# Side chain by side chain: a nanobody against a DUF2716 protein

The target was a DUF2716 domain-containing protein from Actinomycetes: MTWSPDEVEPPIRVEDVSSAGWIEENVGGFDSGVHALLPAGFEAYVRLLHPSEPSDGRFERWAEVAQRSGRTLHPLARFEDVAGPGDEPPWQGSLPAPVLAALCPVLAAETGTPRQCLFGLWEGWGWSDAGGPMVQLSGRAYTLYEGPIEAALATGDRSAGVFFPQSPNLWWPRDRAWCVATDVDLDSTYIGGSARLAERLAGEPDIEVVPVALNDRLG

The starting nanobody, numbered sequentially along the chain, was: EVQLVESGGRLVRTGGSLRLSCAASGFTNDNYIIGWFRQAPGKEREVVAAINLRTRYRWHADSVKGRFTISRDNAKNTVYLQMNSLKPEDTAVYYCAARDLGPWTDDDYTYWGQGTQVTVSS

All structures and binding effects here were computed rather than measured.

## CDR2 and CDR3

The first mutant was Y57F+P103Q. Binder Y57 lay against target W91, F164 and P165, and binder P103 against target G124 and G126. According to the prediction, it bound better than the starting design, and it became the baseline. F57 kept the same partners, suggesting that the hydroxyl was dispensable. Q103 only grazed target G126, which binder W104 now contacted. Neither substitution could be credited alone.

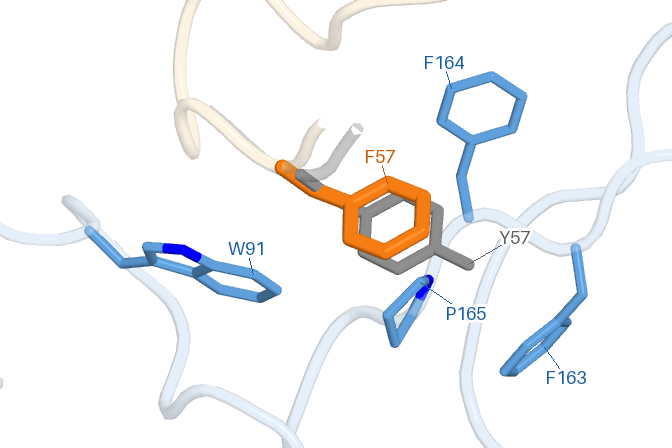
Y57F beside target W91, F164 and P165, with the old side chain gray, the new one orange and target residues blue. Throughout, dashed lines are the polar contacts of just the one model drawn; the text follows the consensus of the predictions, so the two can differ.

W59I replaced a tryptophan resting on target V162. With this substitution, the nanobody was expected to bind far less strongly. No reliable bound structure emerged, so the cause was unclear.

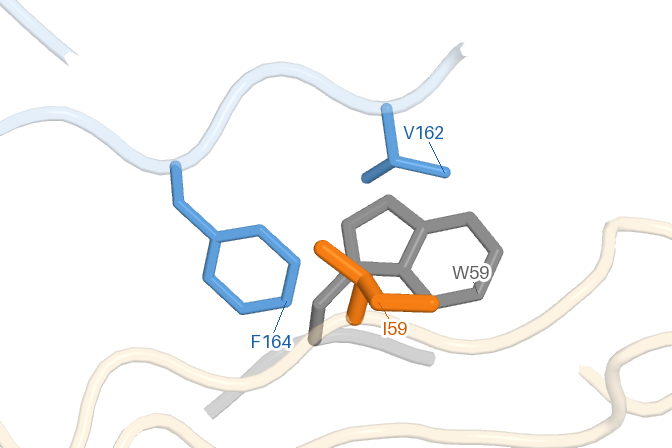
W59I beside target V162 and F164.

R54V+W104K changed both loops. Binder R54 lay against target W122 and W125, hydrogen-bonded to the V184 backbone and formed a salt bridge with D185; binder W104 covered target G126, W127 and S128. The pair lowered predicted affinity. V54 retained only target W125, and K104 merely brushed the loop around G126. Either loss could have been responsible.

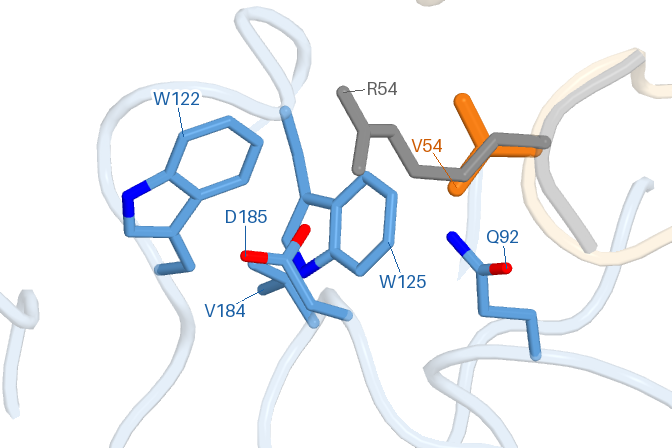
R54V beside target W122, W125, V184 and D185.

R54F alone exchanged the same arginine, with its polar bonds, for an aromatic ring. The mutant was predicted to bind about as well as the baseline, which stayed unchanged. F54 met target Q92, W125 and V184, so broad packing apparently compensated for the missing salt bridge and hydrogen bonding.

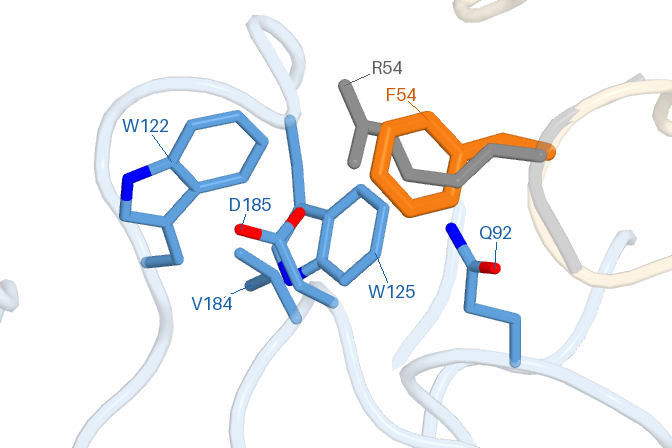
R54F beside target Q92, W125, V184 and D185.

R54F+W104R repeated that substitution and also replaced the tryptophan covering target G126 to S128. Edited this way, the nanobody was expected to bind more strongly, and both substitutions entered the baseline. F54 rested on target W125 and V184, while R104 contacted target G126 and A130 and hydrogen-bonded to the backbone of E123, G126 and S128. Since R54F alone was neutral, W104R probably supplied the gain. Arginine's branched tip is well suited to donating hydrogen bonds to a loop's exposed carbonyls.

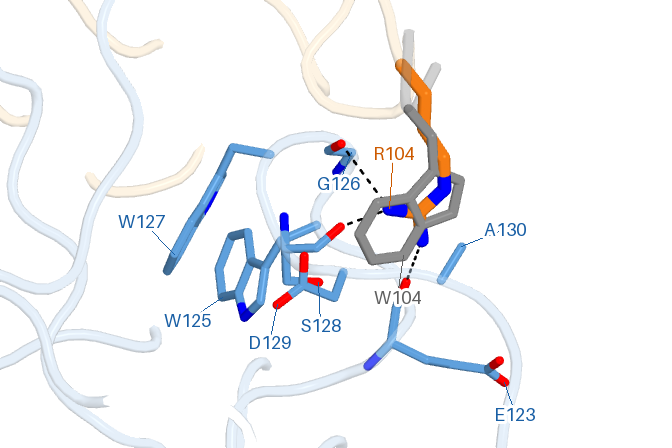
W104R beside target E123, G126, S128 and A130.

R58I+R104K replaced that arginine along with binder R58, which hydrogen-bonded to the backbone of target E53 and P54. Computed affinity fell sharply below the baseline. I58 made no lasting contact, whereas K104 still bonded to target S128 and the backbone of E123 and W125. That suggested a cost from losing R58, although lysine may also have been a poor stand-in at 104.

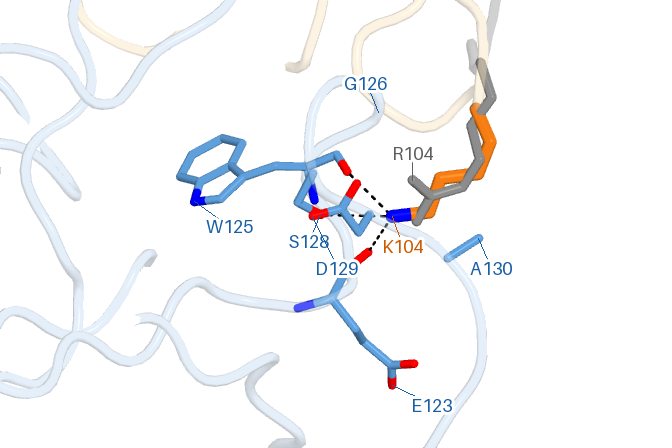
R104K beside target E123, W125, G126 and S128.

R56Q+R104Y altered binder R56, which leaned on target P89, and the loop-binding R104. According to the prediction, this mutant bound far worse than the baseline. Q56 only skimmed the target around P89, and Y104 found no stable partner. Both sites lost contacts, so either may have contributed.

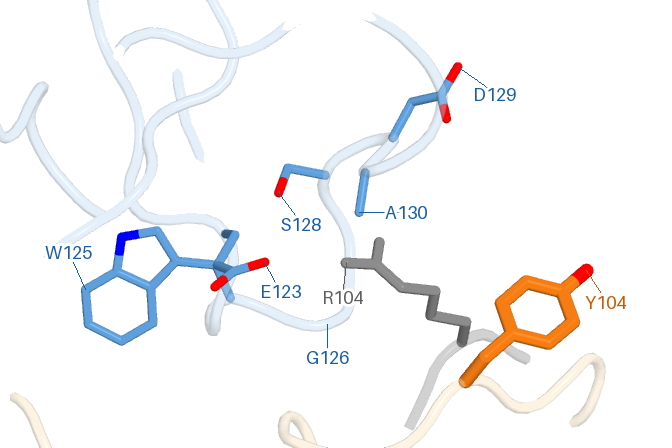
R104Y beside target E123, G126, S128 and A130.

R56W+R104Y put aromatic rings in place of the same arginines, at target P89 and the G126 loop. This nanobody was expected to bind far less strongly than the baseline. W56 still touched target P89, and Y104 lay against target G126 and W127 without arginine's hydrogen bonds. Packing probably could not replace those bonds, though R56W was not tested separately.

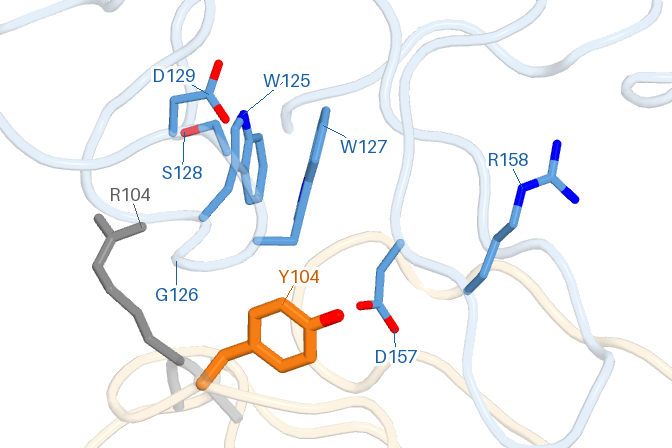
R104Y beside target W125, G126, W127 and S128.

## The target's aromatic residues

F57I exchanged the binder ring lying against target W91, F164 and P165 for a branched aliphatic side chain. It greatly lowered predicted affinity. I57 reached the same partners, while contacts shifted elsewhere, including the loss of binder F37 from target A160. A flat ring likely fitted these aromatic and proline surfaces in a way that hydrophobicity alone could not match.

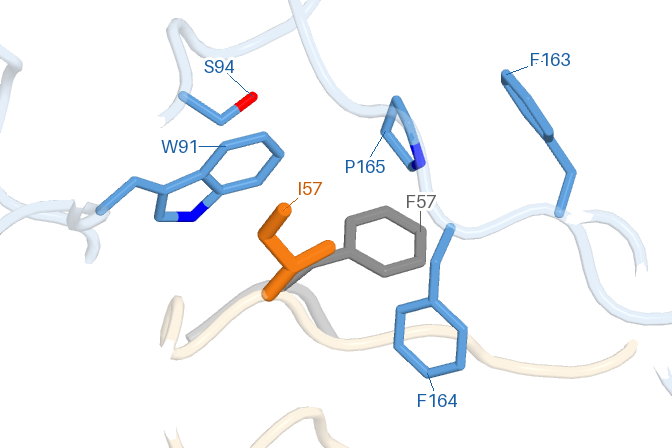
F57I beside target W91, F164 and P165.

T55V+F57K changed that ring together with binder T55, which touched target S94 and shared a backbone hydrogen bond with Q92. The prediction put this mutant far below the baseline. V55 traded those contacts for target W125. K57 touched target W91 and F164 and hydrogen-bonded to S94 and the P165 backbone. The new bonds apparently did not repay the loss of the ring, the threonine's contacts, or both.

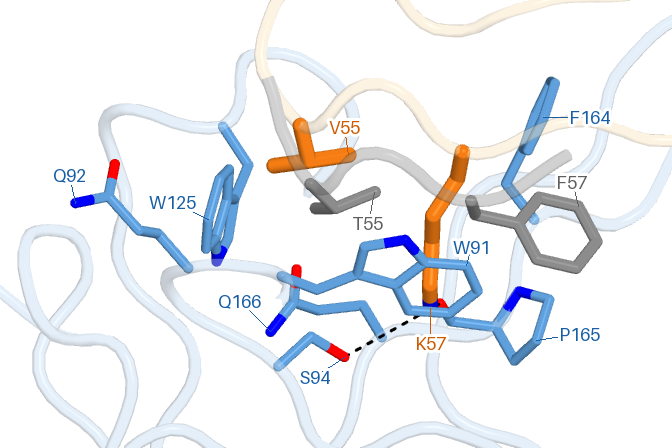
T55V+F57K beside target W91, Q92, S94, W125, F164 and P165.

F54L+L101I altered binder F54, which rested on target W125 and V184, and binder L101, whose backbone bonded to that of target G126. With these substitutions, the nanobody was expected to bind less strongly than the baseline. L54 no longer reached target V184, while I101 kept the backbone bond and added target W125. As with valine earlier, a smaller residue at 54 may have covered too little, but neither was tested alone.

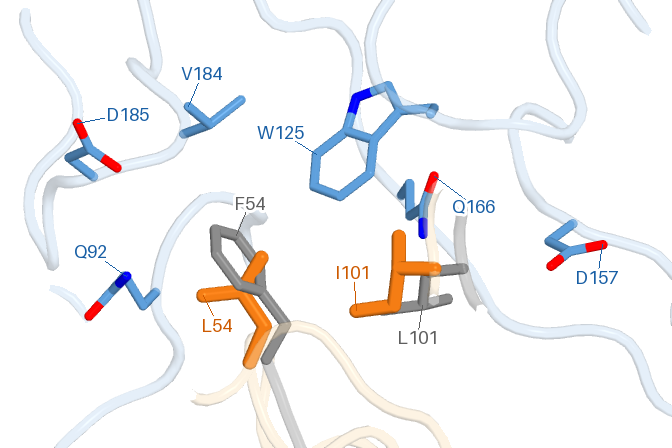
F54L+L101I beside target W125, D157 and V184.

## Charged side chains and their neighbors

R99K replaced a binder arginine that formed a salt bridge with target D157 and a hydrogen bond with S159. It raised computed affinity and was carried into the baseline. K99 kept both interactions, so its own contacts did not explain the gain. Elsewhere, binder N31 regained a hydrogen bond to the target G124 backbone and binder R56 reached target W91, perhaps because lysine let the loops settle differently.

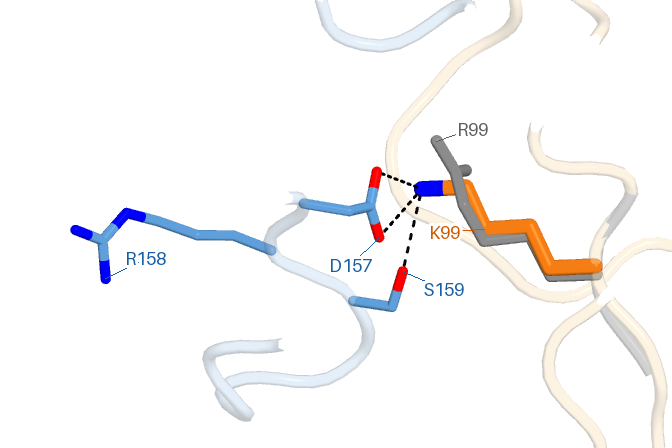
R99K beside target D157, R158 and S159.

R56E reversed the charge of the arginine that now lay along target P89 and W91 and bonded to the P90 backbone. According to the prediction, the mutant bound far worse than the new baseline. E56 only brushed target W91. Glutamate is shorter and cannot normally donate a hydrogen bond to a carbonyl, which probably cost both the packing and the bond.

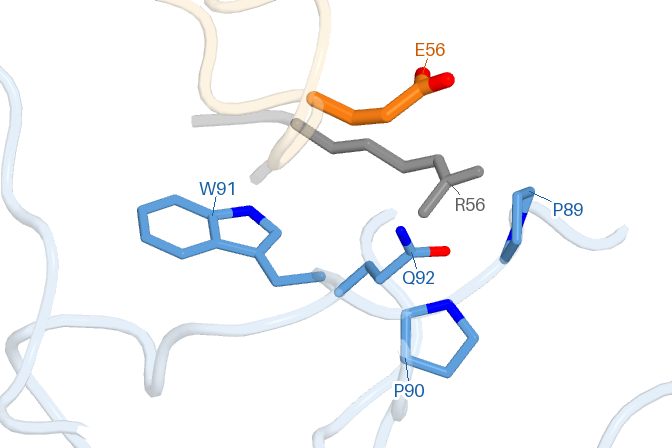
R56E beside target P89, P90 and W91.

F57I+D107T replaced the ring against target W91, F164 and P165, plus binder D107, which had no persistent target contact. This combination was expected to bind far less strongly than the baseline. I57 kept those partners and added target S94, T107 stayed unengaged, and binder L101 lost its backbone bond. Given its earlier solo result, F57I was the likelier cause.

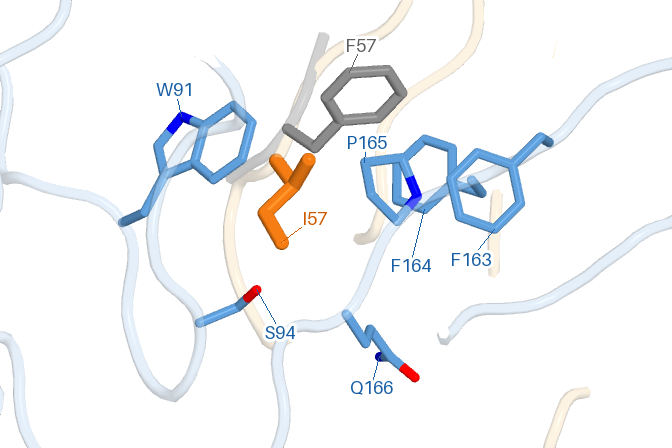
F57I beside target W91, S94, F164 and P165.

R58D changed a binder arginine that held target E53 through a salt bridge and a hydrogen bond to its backbone. It cut predicted affinity steeply. D58 placed a negative charge near that glutamate, probably turning attraction into repulsion.

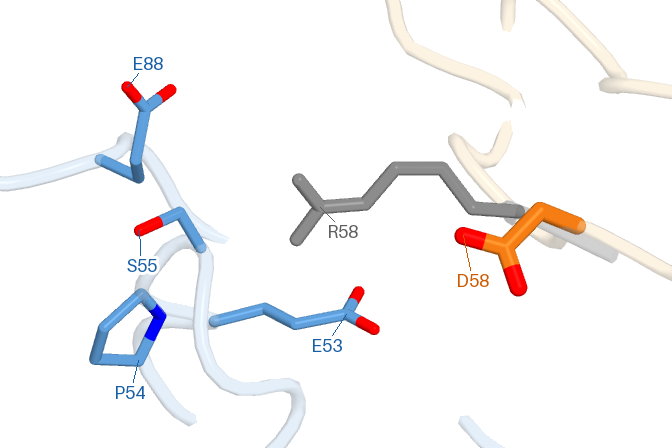
R58D beside target E53, P54 and S55.

I33F+T55W enlarged binder I33, which touched target F164, and binder T55, which contacted target Q92, S94 and Q166. The mutant was predicted to bind far worse than the baseline. It could not be placed reliably on the target, so crowding by either ring remained only a guess.

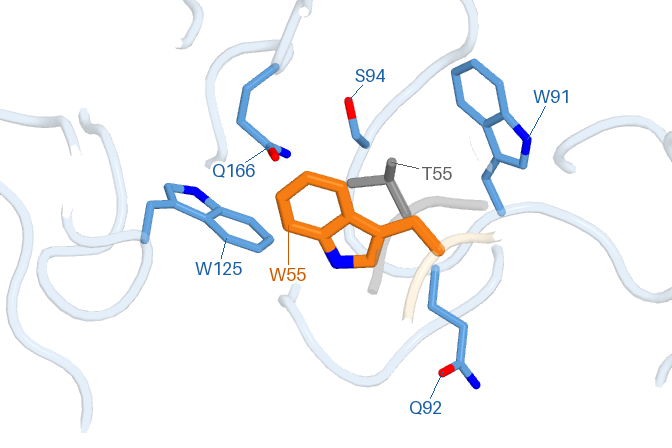
T55W beside target Q92, S94, W125 and Q166.

## The whole interface

The best design carried R54F+Y57F+R99K+P103Q+W104R and was predicted to bind far better than the start, with a confidently modelled interface. Its sequence was: EVQLVESGGRLVRTGGSLRLSCAASGFTNDNYIIGWFRQAPGKEREVVAAINLFTRFRWHADSVKGRFTISRDNAKNTVYLQMNSLKPEDTAVYYCAAKDLGQRTDDDYTYWGQGTQVTVSS

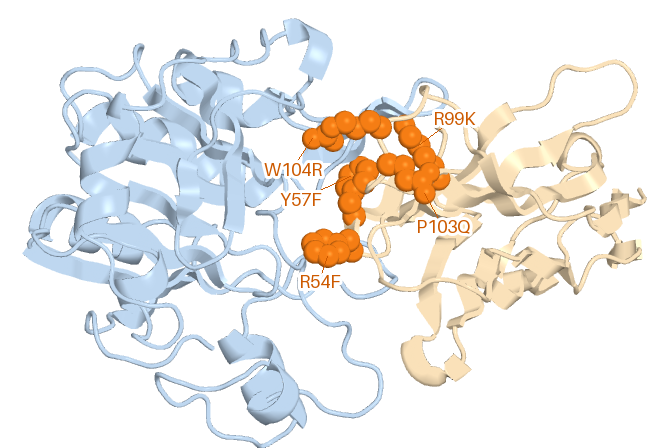
The final complex, with the target pale blue, the binder pale orange and side chains that differ from the start as orange spheres.

The predictions favored an aromatic ring at binder position 57, against target W91, F164 and P165, supported by well-placed basic side chains. Arginine suited binder 56, along target P89 to W91; binder 58, opposite target E53; and binder 104, bonding to the backbone of the target's G126 loop. At binder 99, facing target D157, lysine was preferred to arginine. Binder 54 accepted either phenylalanine or arginine, so reaching target V184 seemed to matter more than charge.

The predictions disfavored acidic residues at binder 56 and 58, and isoleucine in place of the rings at 57 and 59. Less certain, because they came only in pairs, were the warnings against smaller aliphatic residues at 54, lysine or tyrosine at 104, and replacing I33 or T55.